Student: How does the starting design, a 79-residue minibinder, sit on its target, a putative pre-16S rRNA nuclease from the Bacteroidota/Chlorobiota group?

The target sequence is: MGKRLLGIDYGSKRVGIAVSDPLNIIARGVTVIPNSEKLIGEIKRIAGEFDIEKIVVGIPLNLKGQKGSKAEEVEEFIRALEAELGIEIVRQDERFTTMEAHRTLRDMNVGKSKRRSRGTIDEMASALILQGYLDRQGG

The starting design is: SAIDMLKVVAEKANKGFPKILRIGRLDVVEPAFQINLSNAEKILEDYDEDDEDDKEPRKQVQSLIDQFKSLLDKLKALQ

Folding the sequences together gives this model.
Amino acid sequence: MGKRLLGIDYGSKRVGIAVSDPLNIIARGVTVIPNSEKLIGEIKRIAGEFDIEKIVVGIPLNLKGQKGSKAEEVEEFIRALEAELGIEIVRQDERFTTMEAHRTLRDMNVGKSKRRSRGTIDEMASALILQGYLDRQGG
Amino acid sequence: SAIDMLKVVAEKANKGFPKILRIGRLDVVEPAFQINLSNAEKILEDYDEDDEDDKEPRKQVQSLIDQFKSLLDKLKALQ
């Protein structure tokens, strides 16, 4: 089986992690990591566990296609991740995914901070980012 | 909404299914379908069947769960 791809949905508080199957067809969630000083180290551990050859990171754009403060925060994260891991990192353009719905889904827990599925939703968001990339490559 | 996310996940699973059949290694892809089903079932738990506002969302999530089960059954039948 070949090397796999990792998908990352970077958020200011939580970071969703996804992985592809060994044939690189279907993405699935792995976990959600707190966005702390240990973030890069945890991603490195996971990348080693799954034998990752490439990391896909979602890049949020505003309605005018411009990078706002959130996109700059993601770019800073990518730079730190590249420096630590040495694994190829690809930015996933949100035009090839349903990123607007994805961002809305991340904010959906309005009024219910204790929803059991919040971690599941964050996981699935990272899987959607990775799946969008896989679909373009395998299409 | 969580429902829109699940719809996208289900669409992608269906779209990828023909490629999975051509490659013939269903055993290595099946766990991803199991996890997608498990995640949909966890999301279903957020919708209360006794809450009027949750009735339609719950029906939609259940429909998506049924789609994942159908895909998983097809995978198992081919092994």
């Amino acid at each position: 089986m070949g090397k796999r791809l990792l998908g990352i949905d970077y958020g200011s508080k939580r970071v969703g992690i996804a992985v592809s199957d060994p044939l690189n067809i279907i993405a699935r969630g792995v976990t959600v990591i707190p966005n702390s000083e240990k973030l890069i180290g945890e991603i490195k551990r996971i990348a080693g566990e799954f034998d990752i050859e490439k990391i896909v990171v979602g890049i949020p754009l505003n309605l005018k296609g411009q990078k706002g403060s959130k996109a700059e925060e993601v770019e800073e994260f990518i730079r730190a991740l590249e420096a630590e891991l040495g694994i190829e990192i690809v930015r996933q353009d949100e035009r090839f995914t349903t990123m607007e719905a994805h961002r809305t889904l991340r904010d959906m827990n309005v009024g219910k901070s204790k929803r059991r599925s919040r971690g599941t939703i964050d996981e699935m968001a990272s899987a959607l980012i990775l799946q969008g990339y896989l679909d373009r490559q395998g299409g | 909404s969580a429902i829109d996310m699940l719809k996208v996940v289900a669409e992608k699973a269906n779209k990828g299914f023909p490629k999975i059949l051509r490659i013939g290694r269903l055993d290595v892809v099946e766990p991803a379908f199991q996890i997608n089903l498990s995640n949909a079932e966890k999301i279903l738990e957020d919708y209360d069947e006794d809450d009027e506002d949750d009735k339609e969302p719950r029906k939609q999530v259940q429909s998506l769960i049924d789609q994942f089960k159908s895909l998983l059954d097809k995978l198992k039948a081919l092994q």

Tutor: The binder is helical, and it has no reliably predicted position on the target. All structures and outcomes here come from a structure prediction model, so real binding may differ. Each step makes one replacement in the best design so far, the parent sequence, and is compared with it.

Student: What does K19W do in the binder's first helix?

Tutor: Predicted binding is weaker, so K19 stays. A flexible, positively charged side chain gives way to a large aromatic one. Neither version has a dependable pose, so contacts cannot explain the loss.

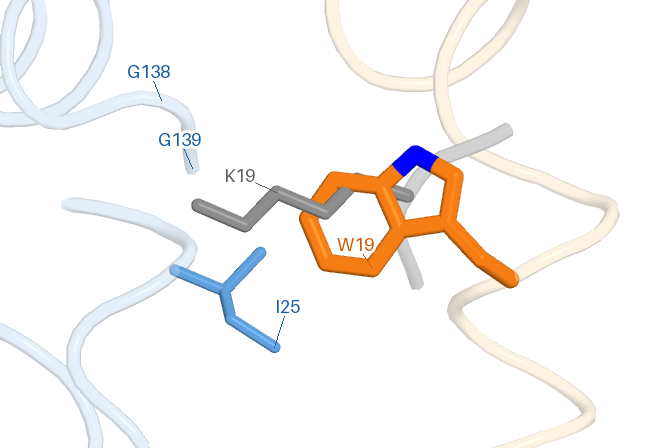
K19W is shown with target I25, G138 and G139, with the old side chain gray, the new one orange and target residues blue. Only one of the repeated predictions is pictured each time, with dashes for its possible hydrogen bonds; the description keeps to bonds found in a majority of the models.

Student: And I43Q, in the second helix?

Tutor: Computed binding goes down, and the replacement is dropped. Glutamine puts a polar amide in place of a hydrophobic side chain. The position may prefer a nonpolar residue, though the binder's placement is uncertain before and after.

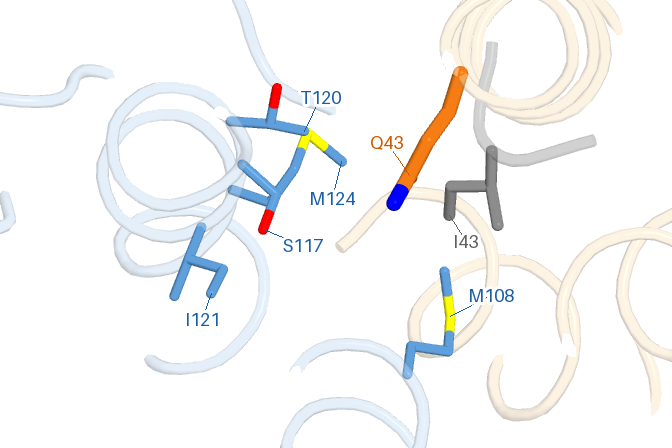
I43Q is shown with target T120, I121 and M124.

Student: What about I35F in the same helix?

Tutor: The predicted effect is negative, so the parent sequence is unchanged. Phenylalanine is also hydrophobic but bulkier. Size may be the problem, but there is still no settled pose to check that against.

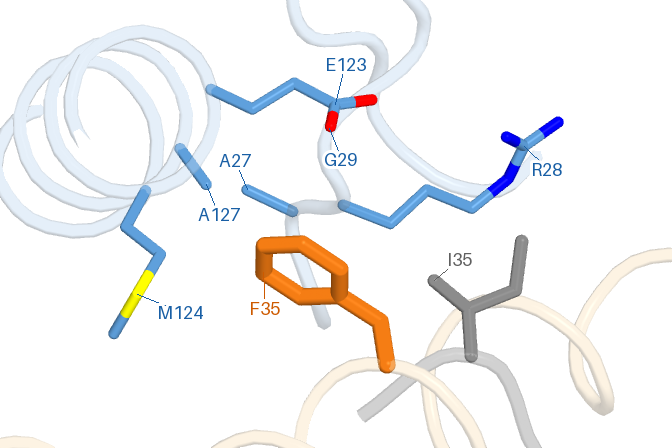
I35F appears with target R28, G29, E123 and M124.

Student: How does A32G fare, also in the second helix?

Tutor: Predicted binding is about the same, and A32 stays. Glycine removes a methyl group and generally makes a helix more flexible. The binder's position remains unresolved.

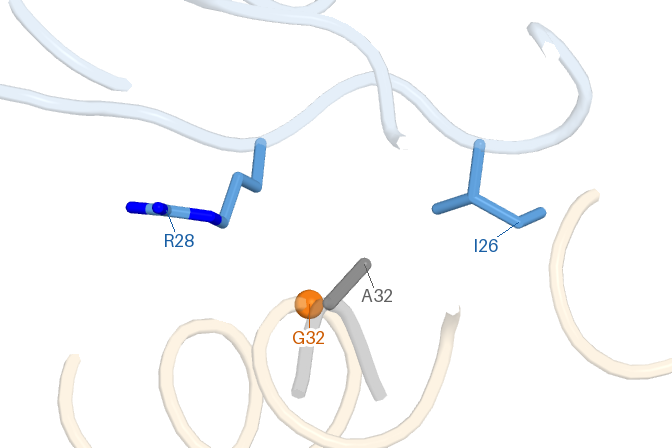
A32G is drawn with target I26 and R28.

Student: And D46F, farther along that helix?

Tutor: It is predicted to impair binding and is not kept. A small acid becomes an oily ring whose side chain cannot make the same hydrogen bonds. With neither design placed reliably, the cause stays open.

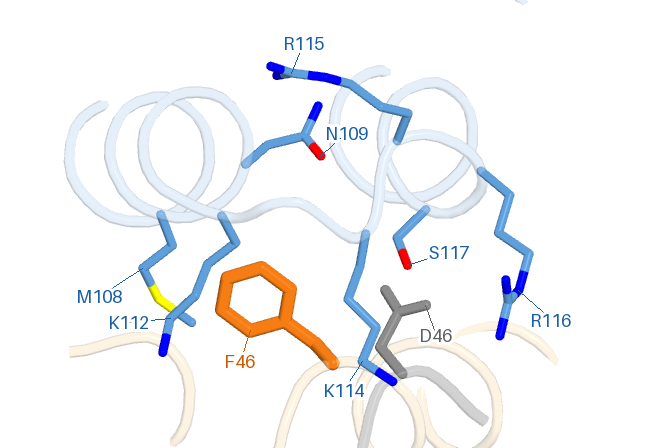
D46F is shown with target M108, K112, R116 and S117.

Student: What happens with V9L in the first helix?

Tutor: Computed binding goes up, and V9L enters the parent sequence. The valine version has no trustworthy pose, whereas L9 rests against target M124 and L128. Leucine is one carbon larger and favors helices more than valine does, so it probably reaches this hydrophobic face of a target helix better while steadying its own.

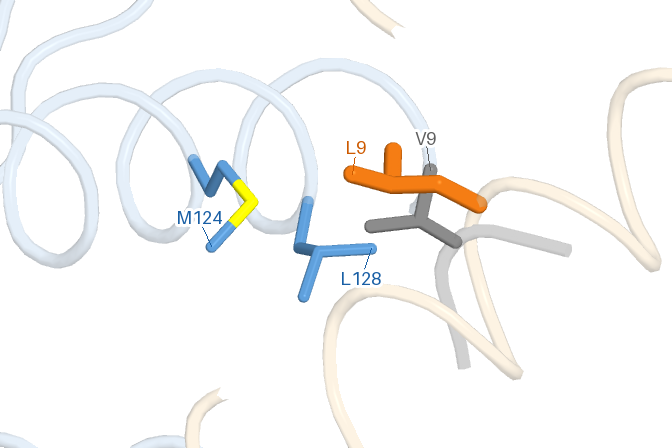
V9L appears with target M124 and L128.

Student: What does E45D do in the second helix?

Tutor: Computed binding holds level, so E45 stays. The backbone of E45 hydrogen-bonds to target R116, while the shorter aspartate has no lasting contact. Elsewhere, binder K12 meets target D135 and binder I20 meets target I25, with no net benefit.

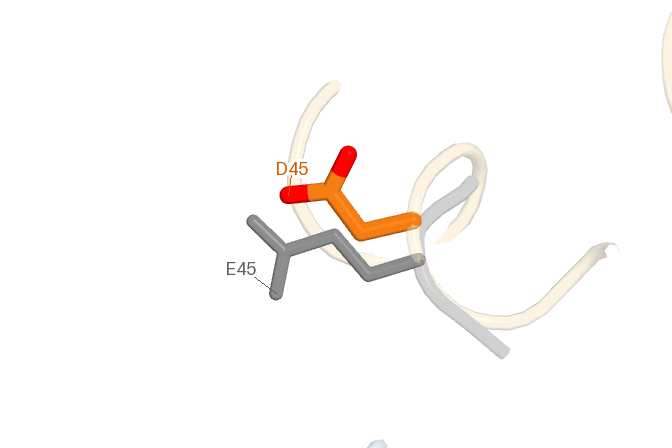
E45D is shown with no target residue close enough to be drawn.

Student: And F33Y in that helix?

Tutor: The predicted effect is neutral, and it is not carried forward. F33 has no steady contact, while tyrosine, with its added hydroxyl, lies against target I26. Binder V29 also gains I26, binder I20 shifts from I26 to target I25, and binder D46 loses target R116 and S117. The gains and losses may cancel.

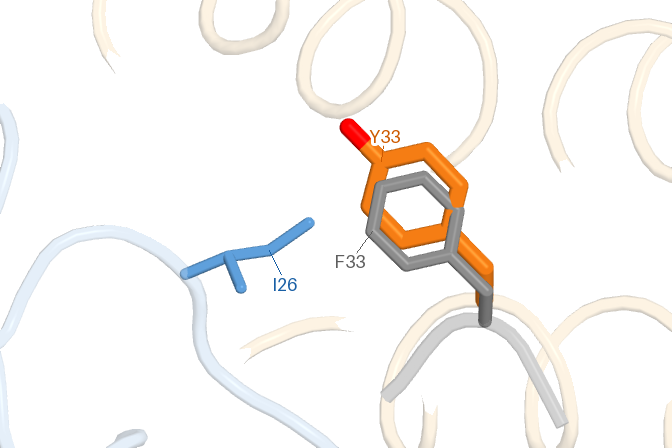
F33Y is drawn with target I26.

Student: What about reversing a charge with E45K?

Tutor: Predicted binding hardly changes, so the parent sequence stands. The backbone hydrogen bond to target R116 gives way to a glancing contact. A lysine near an arginine might be expected to repel, but the charge here seems to matter little.

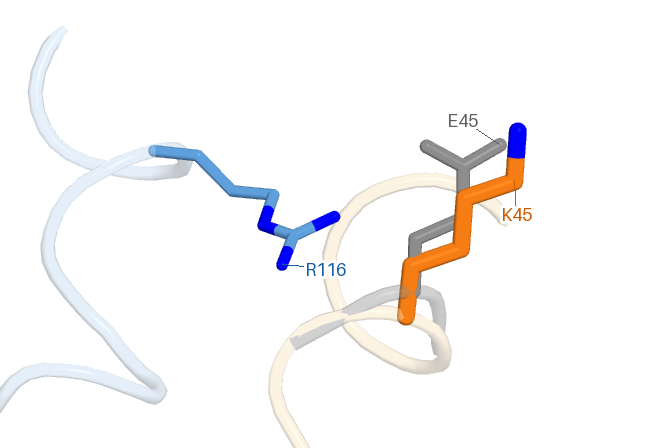
E45K is shown with target R116.

Student: How does K19F fare in the first helix?

Tutor: Predicted binding is far weaker, and lysine stays. K19 lies against target I25, but with phenylalanine the whole binder loses its reliable placement. Both aromatic replacements here do harm, which suggests that the site suits a flexible chain with a charged tip.

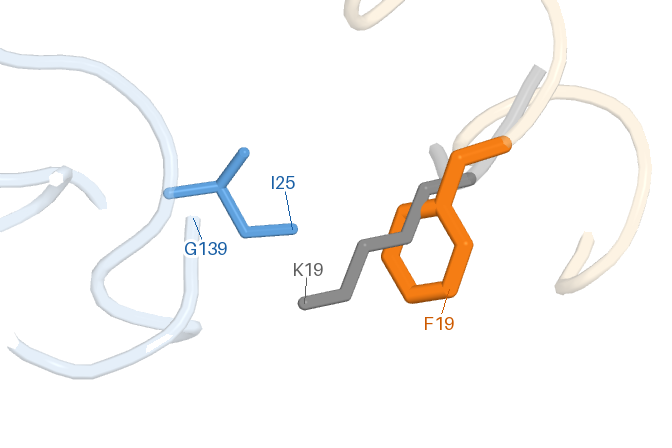
K19F appears with target I25 and G139.

Student: And I35T in the second helix?

Tutor: This is predicted to improve binding, and it joins the parent sequence. I35 contacts target R28, while T35 contacts both R28 and G29 on that target strand. Binder K12 gains target D135, and binder I20 loses target I26. Given the loss with phenylalanine, a smaller, more polar side chain seems to fit better against the strand.

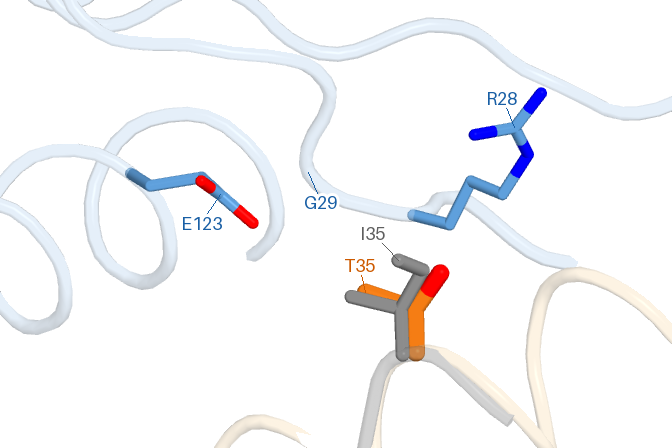
I35T is drawn with target R28, G29 and E123.

Student: What does D54L do in the third helix?

Tutor: Computed binding goes down sharply, so D54 is retained. The aspartate has no steady target contact in the parent sequence, yet with leucine the pose becomes uncertain. Direct contacts do not explain this. The acid may help through attraction to the target's nearby basic residues, or by supporting the binder's fold.

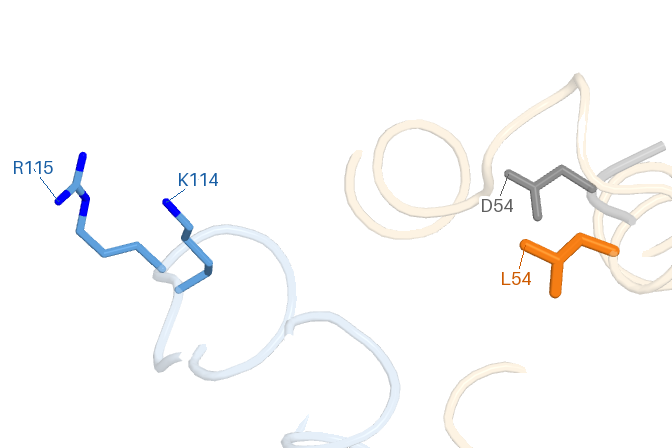
D54L is shown with target K114 and R115.

Student: What about A32Q in the second helix?

Tutor: Predicted binding is much the same, and alanine stays. A32 sits against target I26 and R28. Glutamine keeps both, reaches target D21, and hydrogen-bonds to R28 and the backbone of target V19 and I26. However, binder P31 loses R28 and binder T35 loses target G29. Those losses, and the cost of taking an amide out of water, may offset the new bonds.

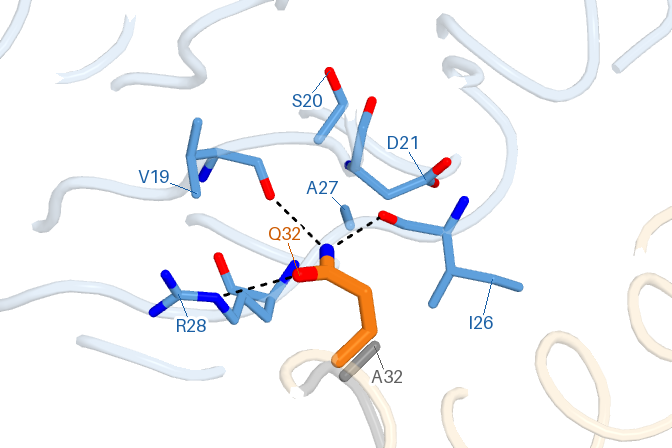
A32Q appears with target V19, D21, I26 and R28.

Student: And G16A in the first helix?

Tutor: The predicted effect is strongly positive, and G16A is carried forward. Glycine has no steady contact, and alanine only grazes target I25 and I26, while binder I23 moves from target L23 to I25. That seems too little to explain so large a gain. Alanine probably also stabilizes the helix where it faces this hydrophobic target loop.

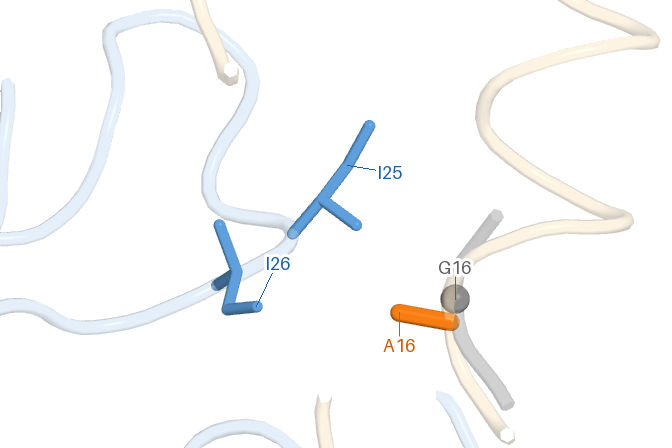
G16A is drawn with target I25 and I26.

Student: What does E45K do in this parent sequence?

Tutor: Computed binding is again essentially unchanged, so E45 remains. This time neither glutamate nor lysine keeps in contact with the target, which fits a tolerant position.

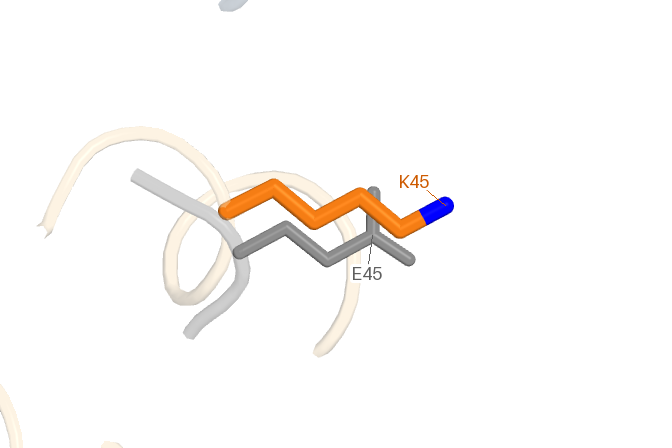
E45K appears with no target residue near enough to be drawn.

Student: How does A32Y fare?

Tutor: It is predicted to impair binding severely and is dropped. Tyrosine keeps alanine's contacts with target I26 and R28, adds target S20, D21 and A27, and hydrogen-bonds to target R4 and the backbone of S20 and D21. Binder I23 slips from target I25 back to L23. Since glycine and glutamine are tolerated, the rigid ring may be too bulky to let the binder seat well, despite its extra contacts.

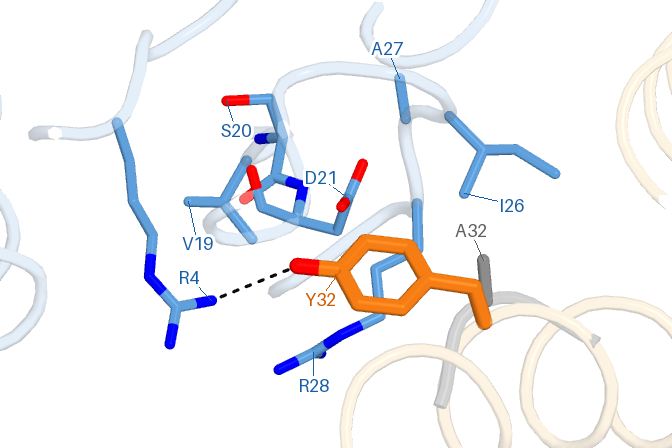
A32Y is shown with target R4, S20, D21, I26 and R28.

Student: And L6V in the first helix?

Tutor: Predicted binding is much weaker, so L6 stays. Both residues touch target M124. Elsewhere, binder D46 gains target S113 and binder I23 loses target I25. The contacts say little about why, but shorter, beta-branched valine may fit less snugly and weaken the helix, echoing the preference at binder position 9.

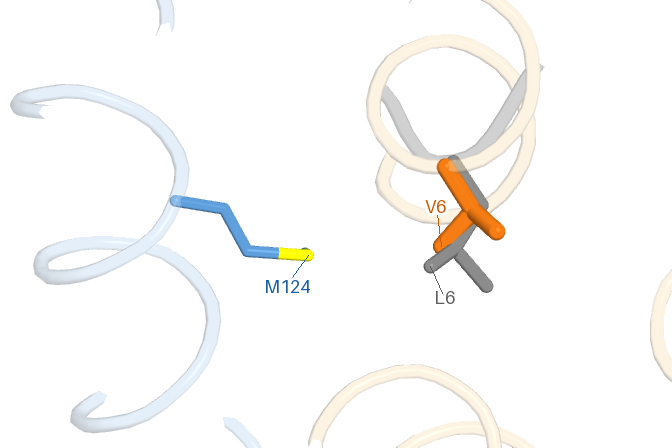
L6V is drawn with target M124.

Student: What happens with I20A in the same helix?

Tutor: Computed binding goes up, and I20A becomes part of the parent sequence. Either side chain only brushes target I25, and the changes lie around it. Binder A16 settles against target I26, binder V29 trades target D21 for I25, and binder I23 loses I25. Trimming a bulky side chain may let its neighbors fit the loop better.

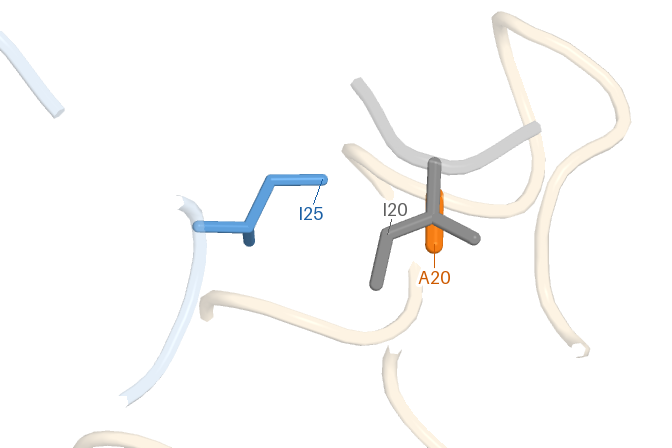
I20A appears with target I25.

Student: And A13Y, also in the first helix?

Tutor: The predicted effect is strongly negative, and A13 is kept. Alanine is only lightly in touch with target I26. Tyrosine presses against it and hydrogen-bonds to the backbone of target A27, but binder V29 loses target I25. The ring plausibly acts as a wedge where the helix needs to lie close.

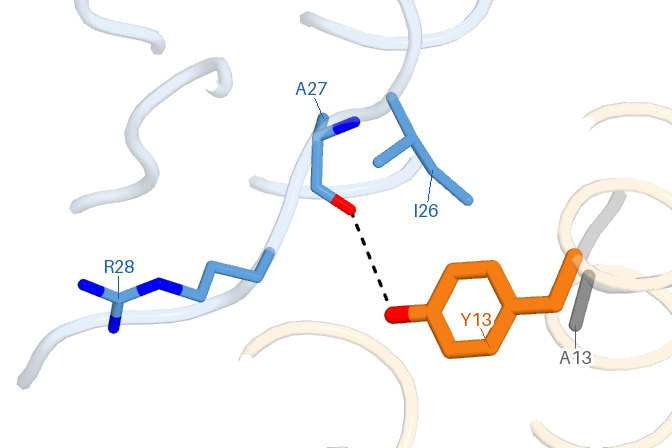
A13Y is shown with target I26, A27 and R28.

Student: Which design comes out best overall, and how does it sit?

Tutor: It carries V9L, G16A, I20A and I35T, and its predicted binding is far stronger than that of the starting design. Its sequence is: SAIDMLKVLAEKANKAFPKALRIGRLDVVEPAFQTNLSNAEKILEDYDEDDEDDKEPRKQVQSLIDQFKSLLDKLKALQ

The interface is now predicted with confidence. In the binder's first helix, M5 nestles among target T104, M108, I121, M124, A125 and L128. Binder L6 and L9 also cover M124, and V8 and L9 cover L128. From the second helix, N39 and I43 meet target T120 and M124, and N39 hydrogen-bonds to target E123.

Binder A16, K19, R25, V28, V29 and A32 line the target loop from D21 to I26, while binder P31 and T35 rest on target R28 and G29. Salt bridges join binder K12, E45 and D54 to target D135, R116 and K112, respectively. Binder K19 hydrogen-bonds to the backbone of target G139, and binder D46 to target S117.

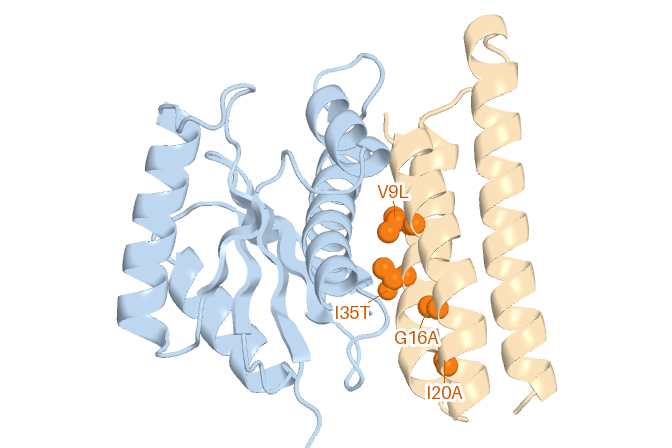
The final complex is shown with the target pale blue, the binder pale orange and the side chains that differ from the start as orange spheres.

Student: So what does this target want from a binder?

Tutor: The predictions favor hydrophobic side chains over target M124 and L128, with leucine rather than valine at binder positions 6 and 9 and isoleucine rather than glutamine at 43. Binder M5 looks central too, though no step tests it. Facing the target stretch from I25 to G29, they favor small residues, namely alanine at binder positions 13, 16 and 20 and threonine at 35. Alanine suffices at 32.

They also favor keeping the binder's charged K19, D46 and D54, while positions 33 and 45 tolerate the replacements tried. They weigh against aromatic rings at binder positions 13, 19, 32, 35 and 46, and against leucine at 54. Beside the target's loop and strand, a close fit appears to do more for predicted binding than extra contacts from a large side chain.